# Changing a nanobody against a jacalin-type lectin domain

The target was a jacalin-type lectin domain-containing protein from Oscillatoriophycideae, and the sequence used may represent one domain of it.

Target sequence: MAIIKDSAGKQIQYVHGGLNPDGSQWCGEGFRAHKSWGGTYTIEFNRKFLKEPALMCTIYGDEEQTCQMSIAVVELFSFHFVCITSLPDIPCDCGFTFIAFGEI

Starting nanobody (VHH) sequence: QVQLQESGGGLVQAGGSLRLSCAASGFTSSINSNGWYRQAPGKEREFVAWIFSSGFIQYADSVKGRFTISRDNAKNTVYLQMNSLKPEDTAVYYCARDYITDDYAEPYWGQGTQVTVSS

Structure prediction before any mutation:
């Protein structure tokens, strides 16, 4: 993770990561992560934001079905988020990357 | 002081229905993320259904279309309507809830209620 100043002089924290389908991380720092059950992942920030951060998640994998997978954030707090990876009708494990940023 | 209490279990014939309830007490936060797990004899505890704090609902594949989870925030109670029950649904059903604060979420579990589906 990184801390920088924005154009207004506010301190901004950036946390990024990449998760494997089993919930293990393959890149990034400043968070802990696990898979709760099929397709459902919890990411806890080591340092909370002042408010809920802006969050971008995207599917990332090398499976044939990757292009039909989607990711949705179903809980977002200053200290963690929960997301679900799924095929159109059913949650399914998949890797993904994320970037969270916000004031601290 | 935090407590989850399940009720509504029992014996039912295959094809029947049961409705489980889980009453929560001692939780000071109004934010709810809660649901149900089950454990059959000799098996590991498995996910059944969950309602996230956003209101998004997720079901295990084995129960989708047959079970319906719902929540009454005014009564601090979560429900599991179980229809078209099968002998494979026989298990102890556990209510679970994350106690969500400004800084973290902590999981809590109920004592369990037995559901037995006879063929």
């Amino acid at each position: 993770m990184a801390i920088i100043k924005d154009s207004a002089g506010k301190q901004i924290q950036y946390v990024h990561g990449g998760l494997n389908p089993d919930g293990s991380q393959w890149c990034g720092e400043g968070f802990r992560a696990h898979k709760s059950w099929g397709g459902t992942y919890t990411i806890e920030f080591n340092r909370k934001f002042l408010k809920e951060p802006a969050l971008m998640c995207t599917i990332y994998g090398d499976e044939e079905q990757t292009c039909q997978m989607s990711i949705a954030v179903v809980e977002l707090f200053s200290f963690h988020f929960v997301c679900i990876t799924s095929l159109p009708d059913i949650p399914c494990d998949c890797g993904f990357t994320f970037i969270a940023f916000g004031e601290i | 002081q935090v407590q989850l209490q399940e009720s509504g279990g029992g014996l039912v014939q295959a094809g029947g229905s049961l409705r489980l309830s889980c009453a929560a007490s001692g939780f000071t936060s109004s934010i709810n993320s809660n649901g149900w797990y089950r454990q059959a004899p000799g098996k590991e505890r498995e996910f059944v259904a969950w309602i996230f704090s956003s209101g998004f609902i997720q079901y295990a594949d084995s129960v989708k279309g047959r079970f319906t989870i719902s929540r009454d925030n005014a009564k601090n109670t979560v429900y599991l309507q179980m229809n078209s029950l099968k002998p494979e649904d026989t298990a102890v059903y556990y209510c679970a809830r994350d106690y969500i604060t400004d800084d973290y979420a902590e999981p809590y579990w109920g004592q369990g209620t037995q559901v037995t589906v006879s063929s």

The site lay mostly on strands, where the target presented aromatic Trp37 and Phe77, aliphatic Val74, Val82 and Ile84, and acidic Glu75. Loops added Lys48 and Phe79. The binder met this surface chiefly through CDR2, helped by CDR1, CDR3 and its framework. Numbering is sequential along each chain, rather than by an antibody scheme, and all changes were made in the binder. Every structure and binding effect here was computed, not measured.

Design 1. For W50M/Q58M/D102S, the predicted effect on binding was strongly unfavorable. In the starting binder, Trp50 and Gln58 of CDR2 lay against target Trp37, and Gln58 hydrogen-bonded to target Trp37, Thr40 and the Gly38 backbone. Asp102 in CDR3 only grazed the target. The variant had no reliable pose, so poorer coverage of Trp37 was only a possible cause.

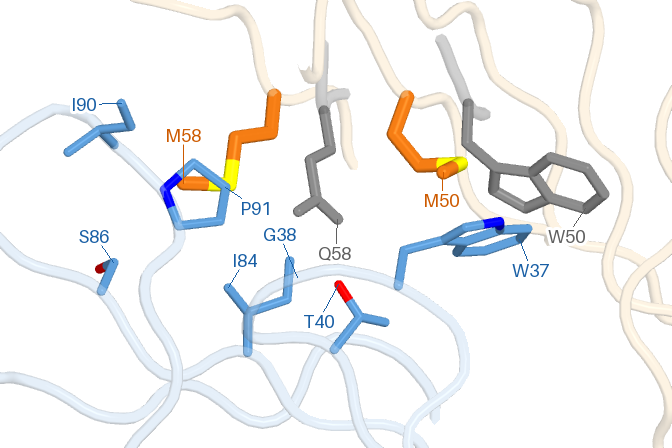
Q58M and W50M near target Trp37, Gly38 and Thr40, with old side chains gray, new ones orange and target residues blue. Here and below, any dashes link polar atoms that lie close in one sampled model; a bond that most other predictions lack is treated as absent in the text.

Design 2. With I100R/T101M, modelled binding worsened. In CDR3, Ile100 had rested on target Phe77, whereas Arg100 reached Phe79 and formed a salt bridge with Glu44. Binder Met101 found no lasting partner. Elsewhere the binder gained packing on target Phe77 and Phe79 but lost some on Trp37, Val74 and Ile84, which may have outweighed the new charge pair.

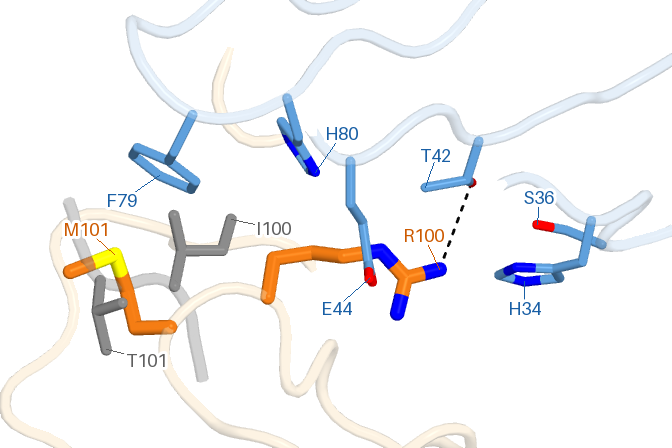
I100R/T101M near target Glu44 and Phe79, with the old binder laid onto the new pose.

Design 3. Relative to the running best, W50N/D103Q was predicted to bind far worse. A small amide replaced the binder's broad indole against target Trp37, and CDR3 lost the charge that had paired with target Lys48. Either loss could have mattered, and no dependable pose emerged to distinguish them.

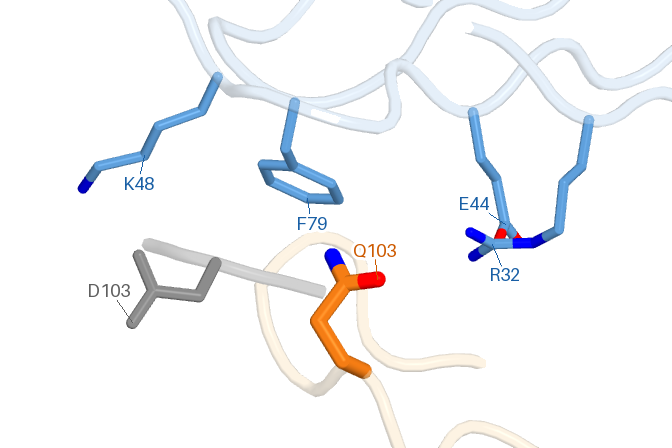
D103Q near target Lys48 and Phe79, with the variant laid onto the earlier pose.

Design 4. The short version for I31Y/S53A was better predicted binding. In CDR1, Ile31 had touched target Phe77. In a shifted pose, Tyr31 lay against target Glu75, Phe77, Phe79 and His80 and hydrogen-bonded to Glu75 and His80. A ring tipped with a hydroxyl plausibly suited this mixed aromatic and polar patch. Binder Ala53 gave up serine's side-chain bond to Glu75, kept the backbone bond and met Phe77, while binder Ser33 lost its bond to Glu75. Both changes were carried forward.

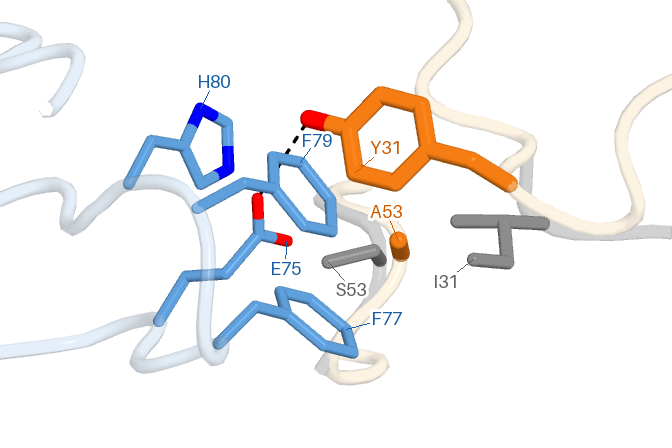
I31Y/S53A among target Glu75, Phe77, Phe79 and His80, with the old binder laid onto the new pose.

Design 5. Taken together, F52S/D103W appeared to disfavor computed binding strongly. Phe52 in CDR2 had packed against target Trp37 and Val82, while binder Asp103 now only brushed target Arg32. The variant could not be placed with confidence. Losing the phenyl ring was a plausible cause, though the bulky new tryptophan could also have interfered.

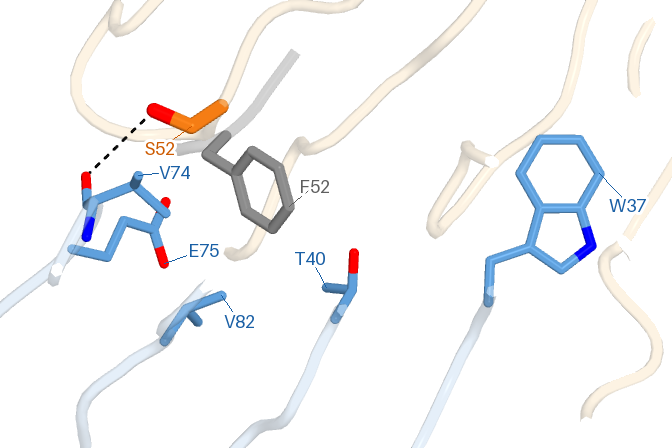
F52S near target Trp37, Val74 and Val82.

Design 6. With A53R in place, predicted binding fell sharply. Binder Arg53 still touched target Phe77, but the backbone hydrogen bond to Glu75 disappeared, and binder Tyr31 lost hold of target His80. Despite the nearby acid, no salt bridge formed. This CDR2 position seemed to have room only for something small, such as alanine or serine.

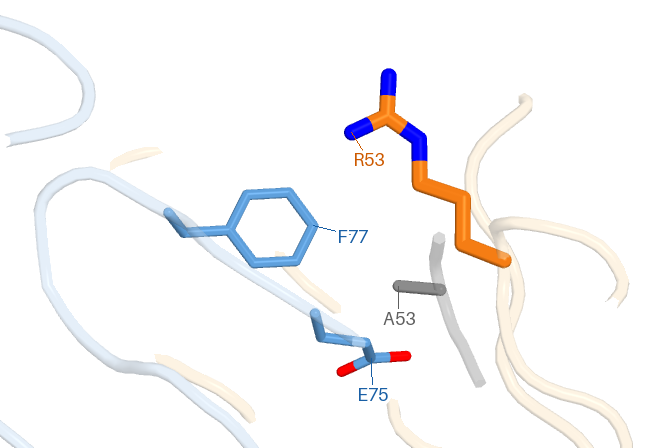
A53R beside target Glu75 and Phe77.

Design 7. The computed effect of S54V was strongly unfavorable. Ser54 in CDR2 had hydrogen-bonded to the backbone of target Val74 and, through its own backbone, to Glu75. Valine has no hydroxyl and branches close to the main chain, so it may have disrupted this close polar fit, although there was no trustworthy pose to check.

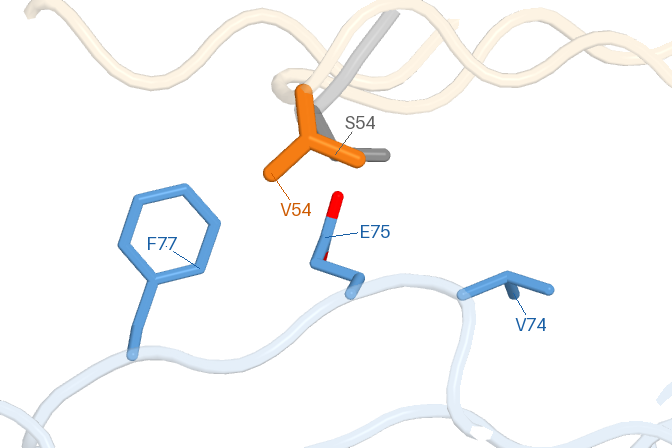
S54V near target Val74 and Glu75, with the variant laid onto the earlier pose.

Design 8. After W50A/I100L/D102Y, modelled binding worsened greatly. Binder Ala50 no longer reached target Trp37, and the pose moved. In CDR3, Leu100 met target Glu44 and His80 instead of Phe79, and Tyr102 made a backbone hydrogen bond to target Arg32. These gains apparently could not offset losing the indole and binder Tyr31's hydrogen bonds.

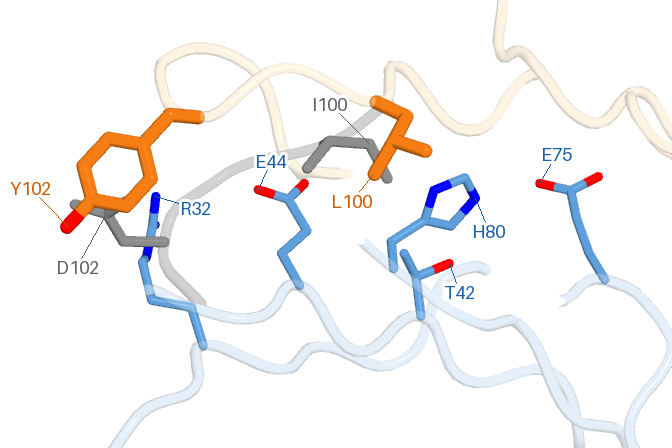
I100L and D102Y near target Arg32, Glu44 and His80, with the old binder laid onto the new pose.

Design 9. Relative to the running best, I100R/A105N/P107K was expected to bind better. In CDR3, Arg100 kept isoleucine's contact with target Phe79 and added a salt bridge to Glu44. Binder Asn105 hydrogen-bonded to the same acid, where alanine had made no stable contact. Position 107 had no regular partner before or after. Engaging Glu44 may have helped, but no change was tested alone, and all three were kept.

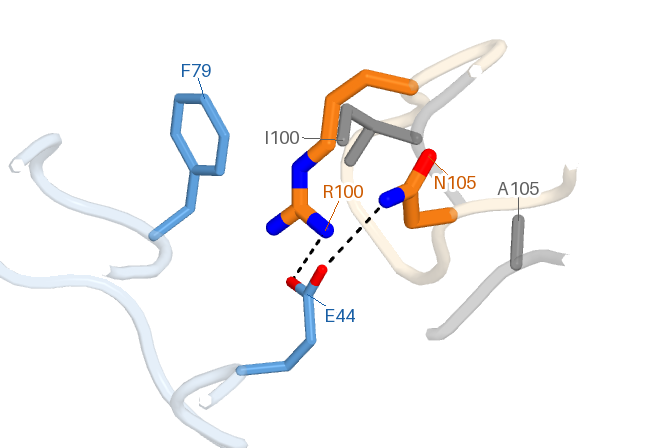
I100R and A105N beside target Glu44 and Phe79.

Design 10. In short, the prediction for Q58S was better binding. Binder Gln58 had hydrogen-bonded to target Trp37 and Thr40, whereas Ser58 simply rested against Trp37. The contacts did not explain the gain, though a shorter side chain may have been easier to accommodate. Ser58 joined the running best.

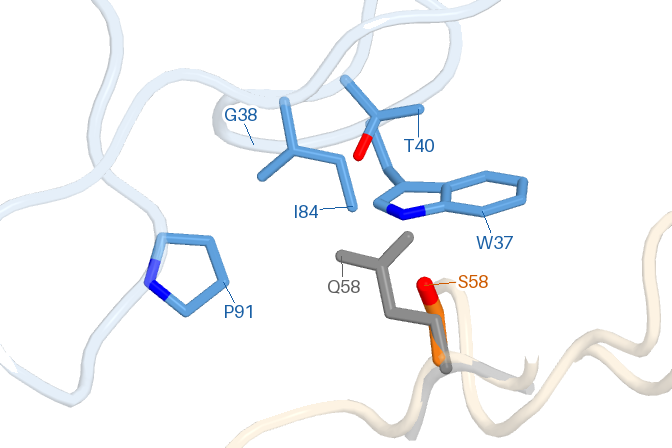
Q58S near target Trp37 and Thr40.

Design 11. As a group, Y31T/A53S/R100I appeared to disfavor modelled binding strongly. Binder Thr31 retained only target Phe77 among tyrosine's partners, and both Arg100's salt bridge and Asn105's hydrogen bond to target Glu44 vanished. Binder Ser53 and Ser33 regained their original hydrogen bonds to target Glu75, which evidently did not compensate.

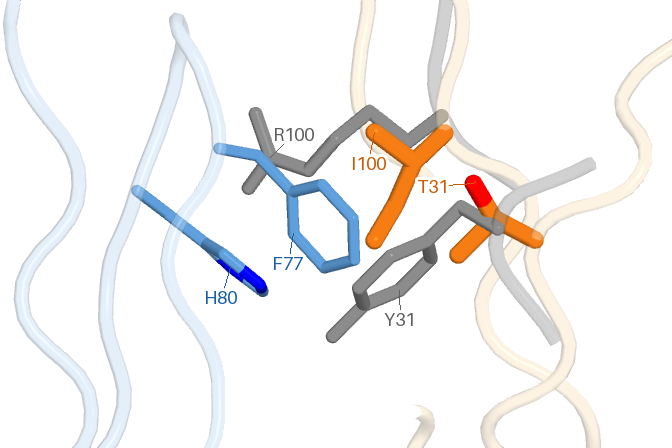
Y31T and R100I near target Phe77 and His80, with the old binder laid onto the new pose.

Design 12. With S58R/N105R in place, computed binding fell steeply. Binder Arg58 traded serine's contact with target Trp37 for hydrogen bonds to Gly38 and Thr40 and packing against Ile84 and Pro91. Binder Arg105 turned the hydrogen bond with target Glu44 into a salt bridge. These attractive contacts left the result largely unexplained, although binder Tyr31 did lose its bond to target His80.

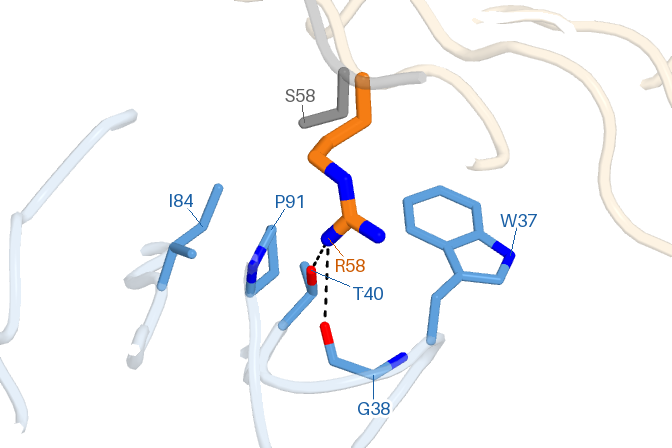
S58R among target Trp37, Gly38, Thr40, Ile84 and Pro91.

Design 13. For D103N, the predicted effect on binding was essentially null. Neither side chain held a lasting target contact from this CDR3 position. The neighboring binder Asp102 lost its salt bridge to target Lys48, suggesting that the pairing contributed little. The change was not kept.

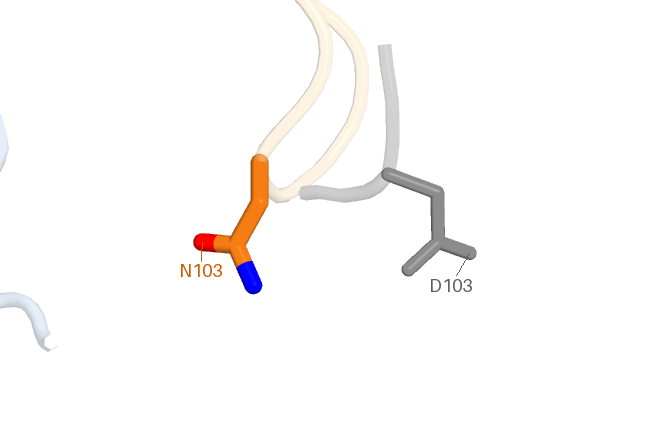
D103N, with the old binder laid onto the new pose and no target residue close enough to draw.

Design 14. With Y99D/R100I/N105P, modelled binding worsened. Binder Ile100 stayed on target Phe79 and binder Pro105 touched Glu44, but the polar bonds to that acid were gone. Position 99 in CDR3 made no consistent contact either way. The cost could have come from those bonds, the added negative charge or proline's restriction of the loop.

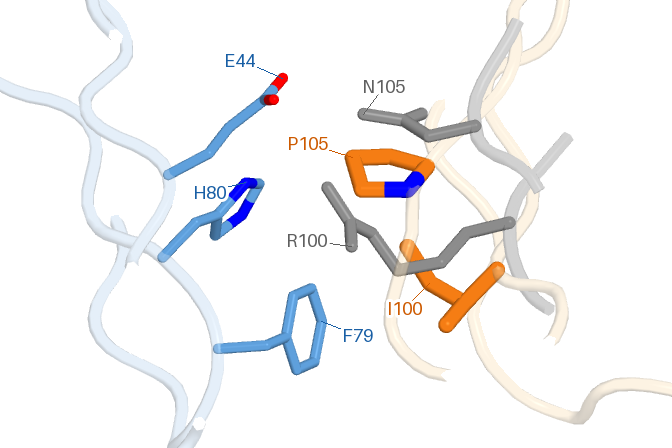
R100I and N105P near target Glu44, Phe79 and His80.

Design 15. Against the running best, Y31I/R100I/D102E was predicted to bind far worse. Binder Ile31 still covered target Phe77 and Phe79 but could not hydrogen-bond to Glu75 or His80. In CDR3, Ile100 gave up the salt bridge to target Glu44, while Glu102 preserved the one to Lys48. As in design 11, a large drop accompanied the joint removal of Tyr31 and Arg100.

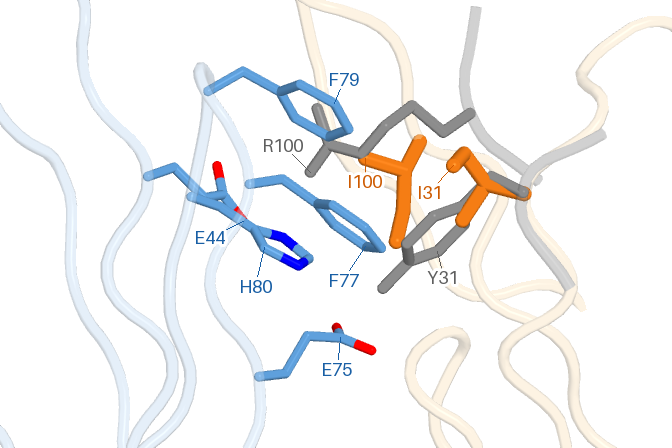
Y31I and R100I near target Glu44, Glu75, Phe77, Phe79 and His80.

Design 16. The short version for F56Y was little or no change in predicted binding. Either ring at this CDR2 position lay against target Val74 and Ile84, and the added hydroxyl found no hydrogen-bond partner on the target. The running best kept Phe56.

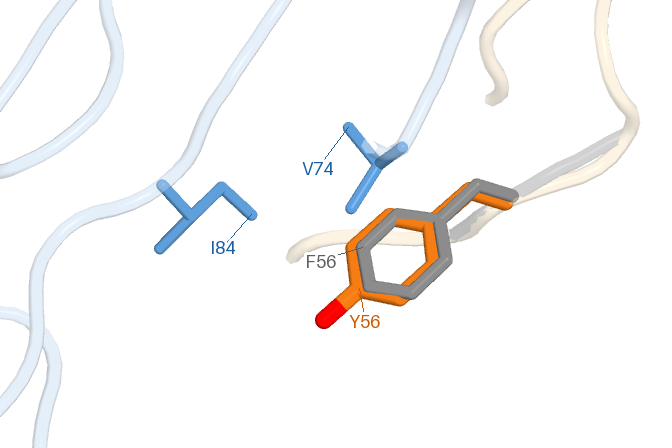
F56Y beside target Val74 and Ile84.

Design 17. Taken together, W50Y/F56I/N105K appeared to disfavor computed binding strongly. Binder Tyr50 stayed on target Trp37, but Ile56 kept only Val74 of its former target partners, and Lys105 left target Glu44 for Phe79 and His80. The pose shifted and binder Tyr31 lost its hydrogen bonds, so the disturbance extended beyond the changed positions.

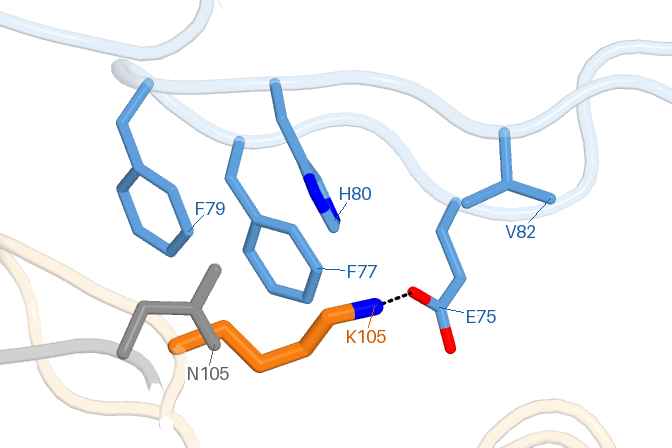
N105K near target Phe79 and His80, with the old binder laid onto the new pose.

Design 18. With W50Y alone in place, predicted binding fell sharply. Binder Tyr50 still met target Trp37, so no lost partner explained the drop. Tryptophan's larger face may have covered Trp37 in a way that tyrosine could not, a reading consistent with the earlier designs containing methionine, asparagine or alanine here.

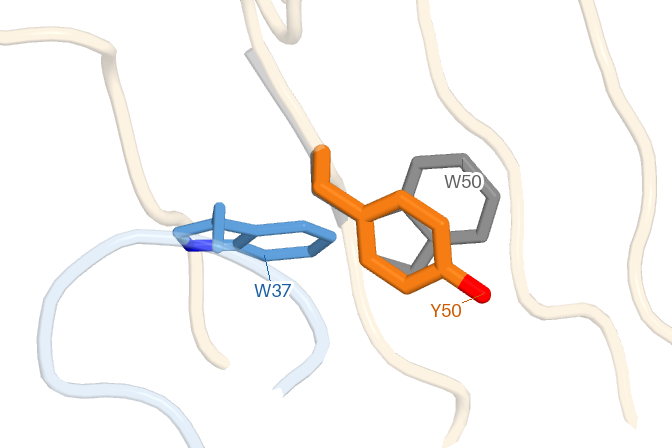
W50Y beside target Trp37.

Design 19. The computed effect of A53S/R100I/N105A was about null. Binder Ser53 kept alanine's contacts with target Glu75 and Phe77. In CDR3, Ile100 stayed on target Phe79, but neither it nor Ala105 bonded to Glu44. Binder Tyr31 gained packing against Glu75. The Glu44 bonds thus seemed dispensable here, pointing to the loss of Tyr31 as the likelier problem in designs 11 and 15. The running best stayed unchanged.

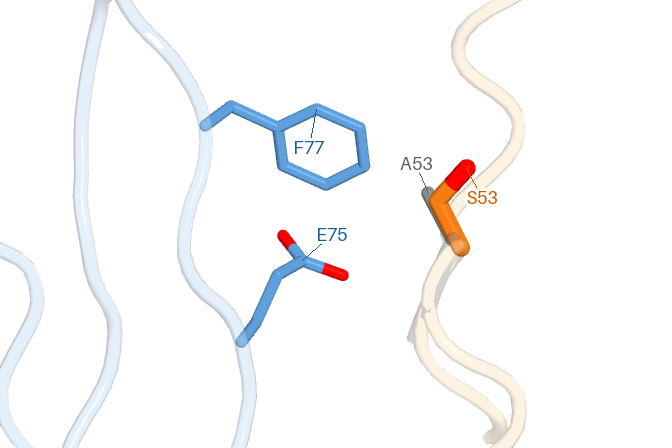
A53S beside target Glu75 and Phe77.

The overall best was design 10, which carried I31Y/S53A/Q58S/I100R/A105N/P107K. It was predicted to bind far better than the starting nanobody, and its interface was modelled with confidence.

Final sequence: QVQLQESGGGLVQAGGSLRLSCAASGFTSSYNSNGWYRQAPGKEREFVAWIFASGFISYADSVKGRFTISRDNAKNTVYLQMNSLKPEDTAVYYCARDYRTDDYNEKYWGQGTQVTVSS

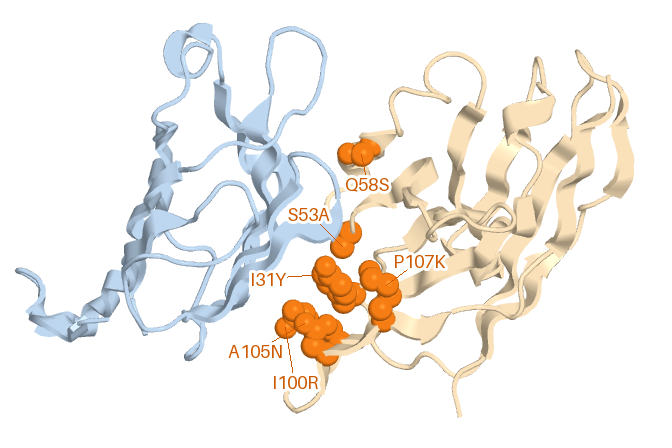
The whole final complex, with the target pale blue, the binder pale orange and side chains that differ from the start as orange spheres.

The predictions favored a binder built around aromatic CDR2 side chains: Trp50 on target Trp37, Phe52 on target Trp37 and Val82, and phenylalanine or tyrosine at 56 on target Val74 and Ile84. The evidence was clearest for Trp50, where even tyrosine was costly. Among these rings they favored small residues, with alanine or serine at 53 and serine at 54 to hold the target's Val74 and Glu75, and serine over glutamine at 58.

In CDR1, they favored tyrosine at 31, covering target Phe77 and Phe79 while hydrogen-bonding to Glu75 and His80, although it was never changed alone. In CDR3, Arg100 and Asn105 offered partners for target Glu44, but their benefit depended on the accompanying changes. The choices to avoid, by these predictions, were replacing binder Trp50, putting arginine at 53 or valine at 54, and, less certainly, removing the rings at 31 or 52 or placing arginines at both 58 and 105.